# Mutations in a minibinder against a Sphingomonas DM2 domain-containing protein

The target was a DM2 domain-containing protein from Sphingomonas.

Target sequence: MARTAEKSGKGETAAAEKKTKATAKPAAKATGSARGGITAPVTPSADLAEIVGKADLPRSEVVKKVWEYIKKHDLQDAKDRRQINGDDKLQKIFGKPSVSMFEMNKHLSAHLTAKKD

Starting binder sequence: DIDFDKYSDKEQLTIFYIIFLVLETSDISLIRREVIRFARNNGLSKKSIRRLIRLLRRLFRMVH

The predicted pose of the binder on its target:
Amino acid sequence: MARTAEKSGKGETAAAEKKTKATAKPAAKATGSARGGITAPVTPSADLAEIVGKADLPRSEVVKKVWEYIKKHDLQDAKDRRQINGDDKLQKIFGKPSVSMFEMNKHLSAHLTAKKD
Amino acid sequence: DIDFDKYSDKEQLTIFYIIFLVLETSDISLIRREVIRFARNNGLSKKSIRRLIRLLRRLFRMVH
């Protein structure tokens, strides 16, 4: 008579029913990979492209081309050189006739998007 | 707040870029490095660059 003692080594696996309430884990890897690079190319809007061209370019080139355009067309206000008097093309970007240099840079930033891969 | 009459054309271009960078990011070390590179590429002297870095710090505090 073979008495086989079956020892059920009962490992109580704690069934941790974890409710994943924390869905705030946006592990979006490589999302906007050009986001942190201020030297990375950006895409100008159609309105800005009339001034800086349609090709993607770094922000430094955008700034340089816009500044060259402003100087070429003498768009700095004679009384306050921090004010830019927009021509037809720049007014499309500004949405008004004249802006300060700070306002202009905000509008330029709104007309640039990170290059999508 | 900025007296452009004190600055050369190339310095004014660099100030314009500084303002753009300060509005784009809060990483002051990255901004400083990029401003120095940009200014050198446009032929600004070390003295001019140091002057503009002081202005960068003022503008950075104003925005951030």

All structures and outcomes described here were computed, not measured.

## Gln12 to Glu and Leu21 to Ala

In the binder's first helix, Gln12 rested against target Trp67 and Leu21 against target Ile38. Mutating both worsened predicted binding, and the starting design was kept. Glu12 still met Trp67, but Ala21 scarcely reached Ile38, and binder Leu59 lost target Phe102. Reduced hydrophobic contact probably contributed, although the added charge may also have mattered.

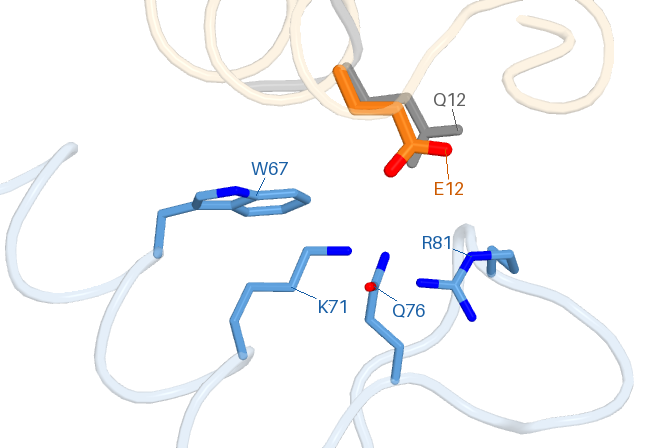
Gln12 to Glu near target Trp67, Lys71, Gln76 and Arg81, with the old binder superposed on the new pose (old side chain gray, new orange, target residues blue). Here and below, any dashes link polar atoms that lie close in one sampled model; the description keeps to bonds found in a majority of the models.

## Tyr17 to Ile and Phe20 to Tyr

Binder Tyr17 covered target Ser60 and Val63, while Phe20 lay among target Arg59, Val63, Asn105, Ser109 and Leu112. The modelled complex was much looser than with the starting design, and the candidate was dropped. Ile17 touched target Ile38 and Val63, and Tyr20 hydrogen-bonded to Arg59 but left Asn105 and Ser109. The salt bridge from binder Asp9 to target Lys71 and contacts from the binder's second helix also vanished, suggesting a less favorable seating.

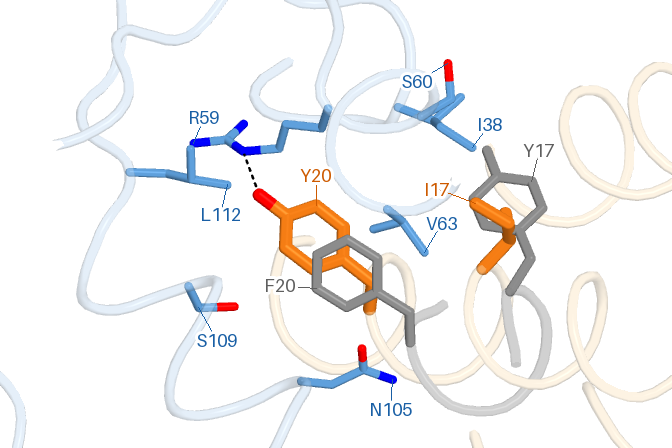
Phe20 to Tyr and Tyr17 to Ile, with target Ile38, Arg59, Ser60 and Val63.

## Gln12 to Arg and Phe38 to Ala

Binder Gln12 contacted target Trp67, and Phe38, in the second helix, leaned on target Ser60. This candidate was expected to bind more weakly than the starting design and was set aside. Arg12 kept Trp67 but sat near target Arg81, and Ala38 made no lasting contact. Charge repulsion, lost packing or both apparently outweighed a new salt bridge from binder Asp5 to Arg81.

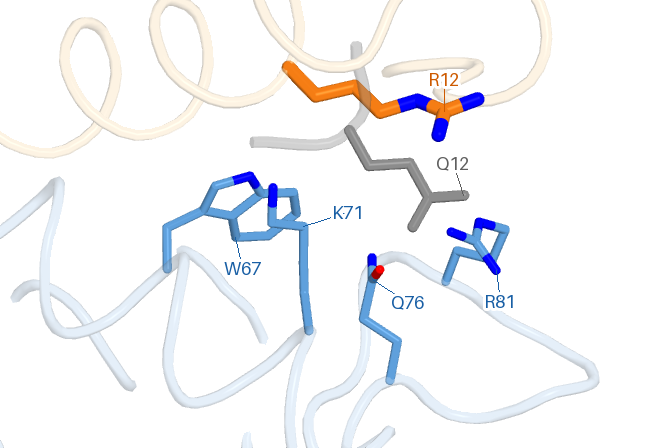
Gln12 to Arg, with target Trp67, Lys71, Gln76 and Arg81.

## Leu13 to Phe and Glu24 to His

In the first helix, binder Leu13 lay against target Lys64 and Trp67, while Glu24 formed a salt bridge with target Arg59 and a hydrogen bond with Ser109. Predicted binding worsened sharply, and neither mutation was kept. Phe13 added contact with target Val63, whereas His24 touched Arg59 without either polar bond. Histidine may have offered too little in exchange, or the larger Phe13 may have fitted poorly.

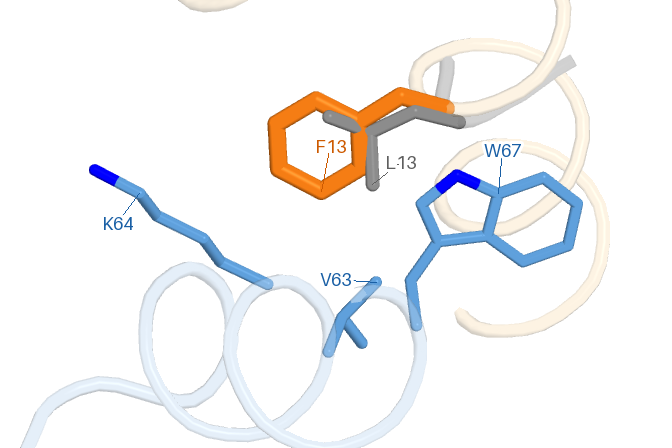
Leu13 to Phe, with target Val63, Lys64 and Trp67.

## Ile19 to Arg and Leu23 to Ile

On the same helix, binder Ile19 contacted target Met101, Phe102 and Asn105, and Leu23 met target Asn105 and Lys106. The complex was predicted to be about as tight as with the starting design, which was retained. Arg19 kept only Phe102, and Ile23 merely grazed target Ser109. Binder Asp9 gained a hydrogen bond to target Trp67, but other contacts were lost, leaving the tolerance largely unexplained.

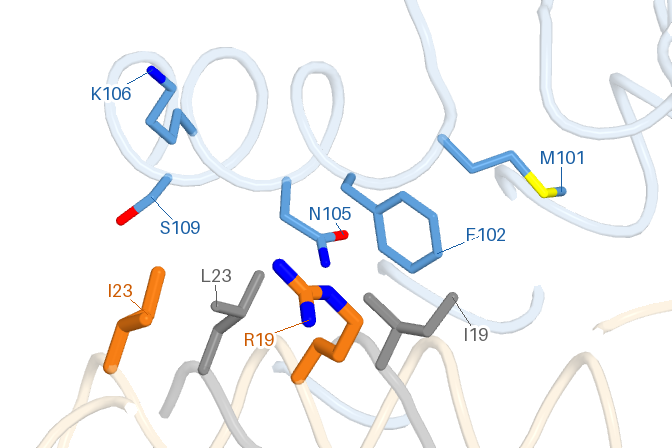
Ile19 to Arg and Leu23 to Ile, with target Met101, Phe102, Asn105, Lys106 and Ser109.

## Tyr17 to Ile and Leu21 to Tyr

Binder Tyr17 sat on target Ser60 and Val63, and Leu21 on target Ile38. Weaker binding than the starting design's was expected of this candidate, which was discarded. Ile17 retained only Val63, Tyr21 stayed on Ile38, and binder Leu23 lost target Lys106. The shorter, branched isoleucine probably could not cover the same surface as the tyrosine ring.

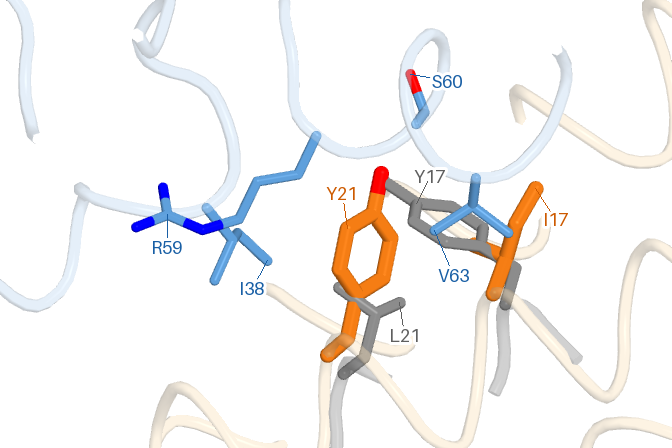
Tyr17 to Ile and Leu21 to Tyr, with target Ile38, Arg59, Ser60 and Val63.

## Leu30 to Phe, Glu34 to Arg and Leu59 to Arg

In the binder's second helix, Leu30 contacted target Ile38 and Glu34 brushed target Thr39 and Ser60. In the third, Leu59 met target Phe102. Predicted binding deteriorated greatly, and the mutations were dropped. The candidate could not be placed reliably on the target, so no contacts were available to explain the result.

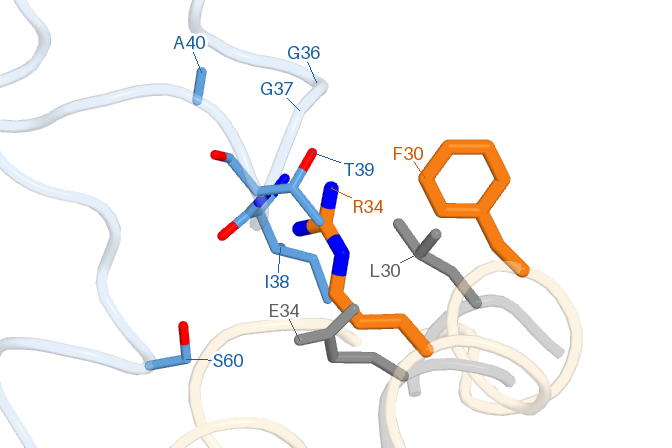
Glu34 to Arg and Leu30 to Phe, superposed on the earlier design's pose, with target Ile38, Thr39 and Ser60.

## Asp1 to Ser, Phe20 to Val and Glu24 to Met

Binder Asp1 and Glu24 formed salt bridges with target Arg82 and Arg59, respectively, and Phe20 spanned a target patch including Arg59, Val63 and Leu112. The modelled complex was tighter than with the starting design, and this candidate became the best design so far. Ser1 hardly reached Arg82, and Val20 kept only target Val63 and Asn105, but Met24 lay across target Ile38 and Arg59. Its flexible, nonpolar chain may have more than repaid the lost salt bridges, although no mutation was tested alone.

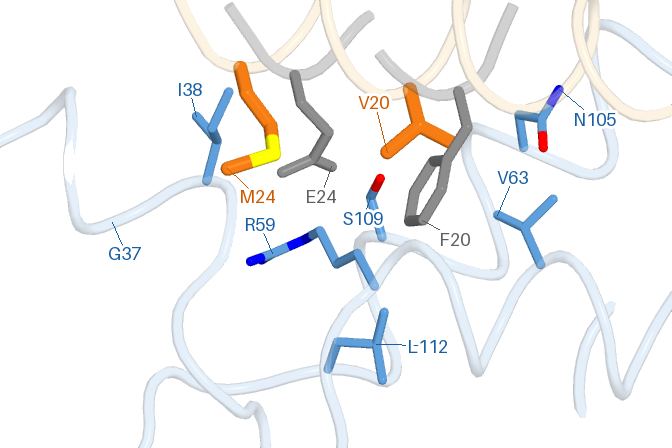
Phe20 to Val and Glu24 to Met, with target Ile38, Arg59, Val63 and Asn105.

## Phe16 to Val and Arg37 to Ser

Midway along the first helix, binder Phe16 nestled among target Val63, Trp67, Met101, Met104 and Asn105, while Arg37, in the second, skimmed target Ser60. The candidate was expected to bind more weakly than the best design so far and was not kept. Val16 made a backbone hydrogen bond to Asn105 but no longer reached Met104, and Ser37 had no stable contact. Valine probably underfilled this largely hydrophobic pocket.

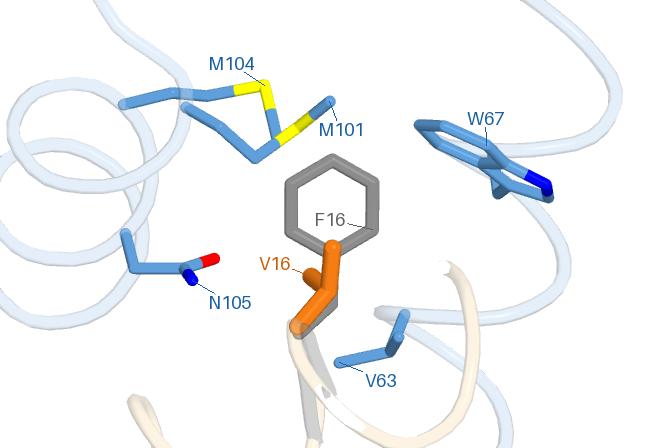
Phe16 to Val, with target Val63, Trp67, Met101, Met104 and Asn105.

## Phe4 to Leu and Asp27 to Asn

Both positions lay in binder loops: Phe4 touched target Arg82 and Met101, whereas Asp27 had no persistent target partner. Predicted binding improved, and both mutations were carried forward. Leu4 kept those contacts and added target Arg81, while Asn27 stayed out of contact. Leucine may have fitted this surface better than a rigid ring, though removing a negative charge could also have helped.

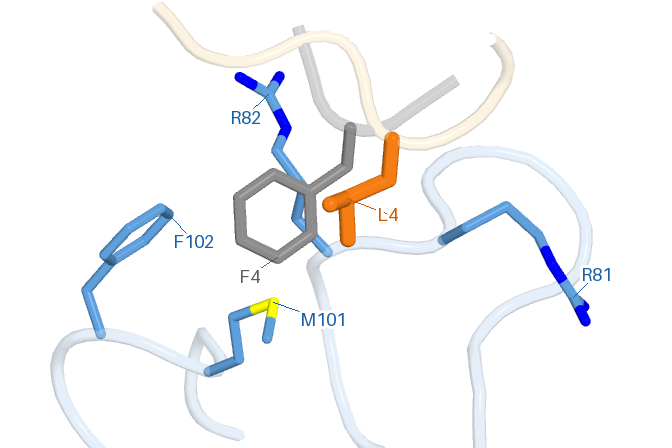
Phe4 to Leu, with target Arg81, Arg82, Met101 and Phe102.

## Leu30 to Val and Glu34 to Leu

Binder Leu30 and Glu34 both now rested on target Ile38. The computed complex was far looser than with the best design so far, and the candidate was rejected. Val30 only grazed Ile38, and Leu34 contacted target Thr39 instead. Uncovering the hydrophobic Ile38 side chain was a plausible cause.

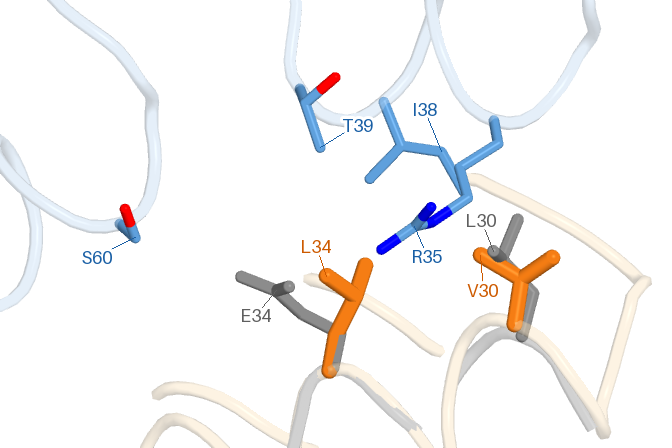
Glu34 to Leu and Leu30 to Val, with target Arg35, Ile38, Thr39 and Ser60.

## Leu4 to Tyr and Val20 to Tyr

Binder Leu4 met target Arg81, Arg82 and Met101, while Val20 lightly touched target Arg59, Val63 and Asn105. This candidate was expected to bind less tightly than the best design so far and was dropped. Tyr4 kept the same partners, and Tyr20 packed more extensively and hydrogen-bonded to Arg59. These added contacts did not explain the decline, though the bulky rings may have been hard to accommodate.

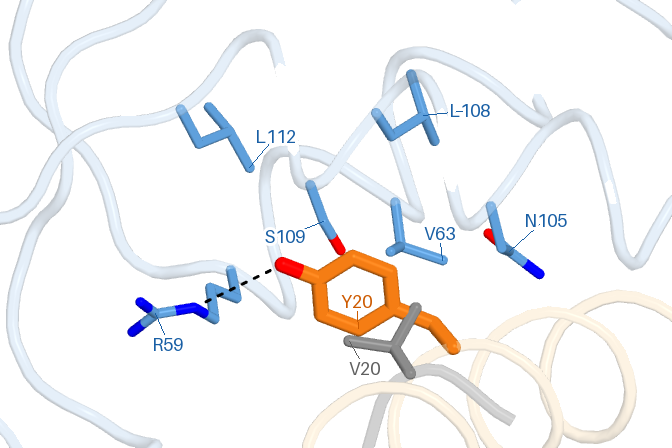
Val20 to Tyr, with target Arg59, Val63, Asn105 and Ser109.

## Leu23 to Gln and Arg33 to Asp

Binder Leu23 made only marginal contact with target Asn105, and Arg33, in the second helix, had no consistent target partner. Binding was predicted to improve, making this candidate the best design so far. Gln23 lay against Asn105 and hydrogen-bonded to it, while Asp33 remained off the interface. Binder Asp5 also gained a salt bridge to target Arg81, and binder Asn42 a hydrogen bond to target Lys64. An amide probably suited the polar Asn105 better than leucine, although the charge reversal may have contributed.

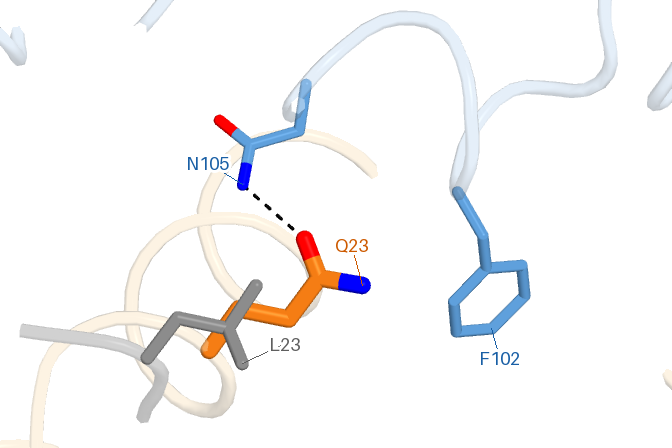
Leu23 to Gln, with target Phe102 and Asn105.

## Leu4 to Phe and Gln23 to Leu

Binder Leu4, against target Arg81, Arg82 and Met101, and Gln23, bonded to target Asn105, were returned to their starting identities. The modelled complex was much looser than with the best design so far, and the reversions were discarded. Phe4 lost Arg81, Leu23 touched Asn105 without a hydrogen bond, and binder Asp5 lost its salt bridge. Because binder Asn27 and Asp33 remained, the result supported a contribution from Leu4, Gln23 or both.

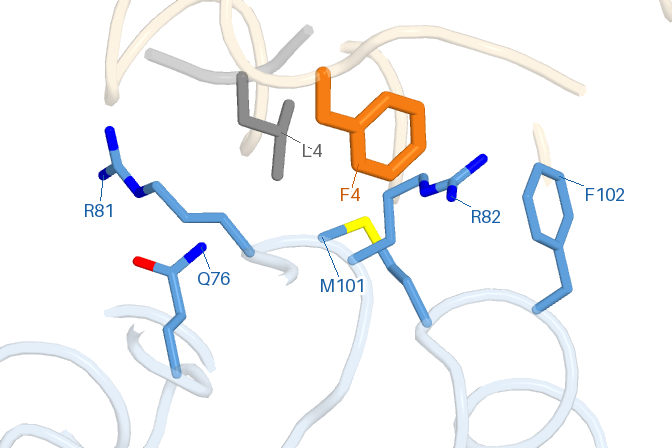
Leu4 to Phe, with target Arg81, Arg82 and Met101.

## Thr25 to Asp and Glu34 to Asp

Thr25, in a binder loop, brushed target Ile38, and binder Glu34 lay against the same residue. Expected binding was weaker than for the best design so far, which was retained. Asp25 made no lasting contact, Asp34 scarcely reached Ile38, and binder Leu30 lost it too. Short, charged aspartates were probably poor neighbors for this hydrophobic side chain.

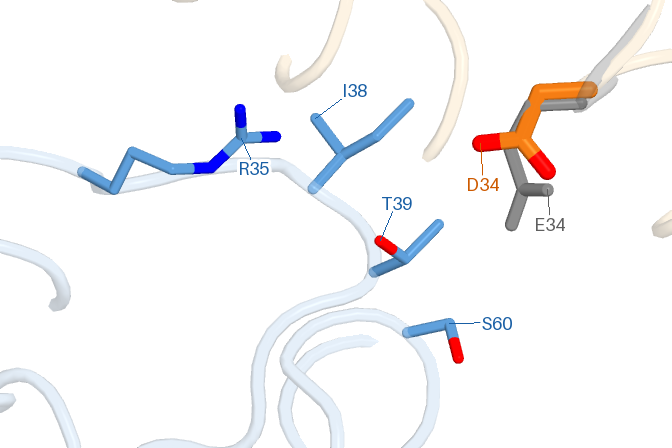
Glu34 to Asp, with target Arg35, Ile38, Thr39 and Ser60.

## Tyr17 to Leu, Leu21 to Val and Met24 to Trp

Binder Tyr17 contacted target Ser60 and Val63, Leu21 met target Ile38, and Met24 bridged Ile38 and target Arg59. Predicted binding worsened greatly, and the mutations were not kept. Leu17 and Val21 retained their partners, but Trp24 left Ile38 while hydrogen-bonding to target Ser109. Binder Gln12, Leu13 and Phe16 also lost contacts, suggesting that the changes disturbed the seating of the first helix.

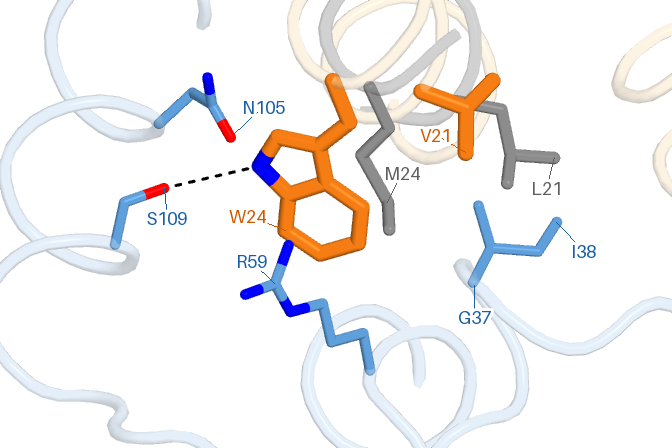
Met24 to Trp and Leu21 to Val, with target Ile38, Arg59 and Ser109.

## The resulting design and what the predictions favored

The best design overall was the candidate that introduced Leu23 to Gln and Arg33 to Asp. It also carried Asp1 to Ser, Phe4 to Leu, Phe20 to Val, Glu24 to Met and Asp27 to Asn. Its interface was confidently modelled, and its predicted binding was far better than the starting design's.

Final binder sequence: SIDLDKYSDKEQLTIFYIIVLVQMTSNISLIRDEVIRFARNNGLSKKSIRRLIRLLRRLFRMVH

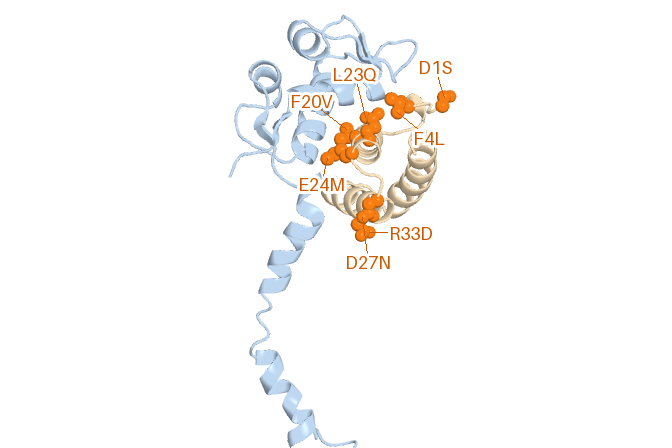
The final complex, with the target pale blue, the binder pale orange and side chains that differ from the start as orange spheres.

Because mutations always came in groups, preferences at single positions remained inferences. The predictions favored an interface carried by the binder's first helix, with aromatic Phe16 among target Val63, Trp67, Met101 and Met104, flanked by binder Leu13 and Tyr17 and followed by a small Val20. They also favored enclosing target Ile38 with nonpolar Leu21, Met24 and Leu30 and the long chain of Glu34. At the edges, they favored neutral amides (binder Gln12 by target Lys71 and Gln76, binder Gln23 by target Asn105), aliphatic Leu4 by target Arg81 and Met101, and acidic Asp5 and Asp9 opposite target Arg81 and Lys71.

The binder changes to avoid, on these predictions, were aromatic rings at position 4 or 24, either charge at 12, smaller aliphatic residues at 16 or 17, tyrosine at 20, and mutations that uncovered target Ile38.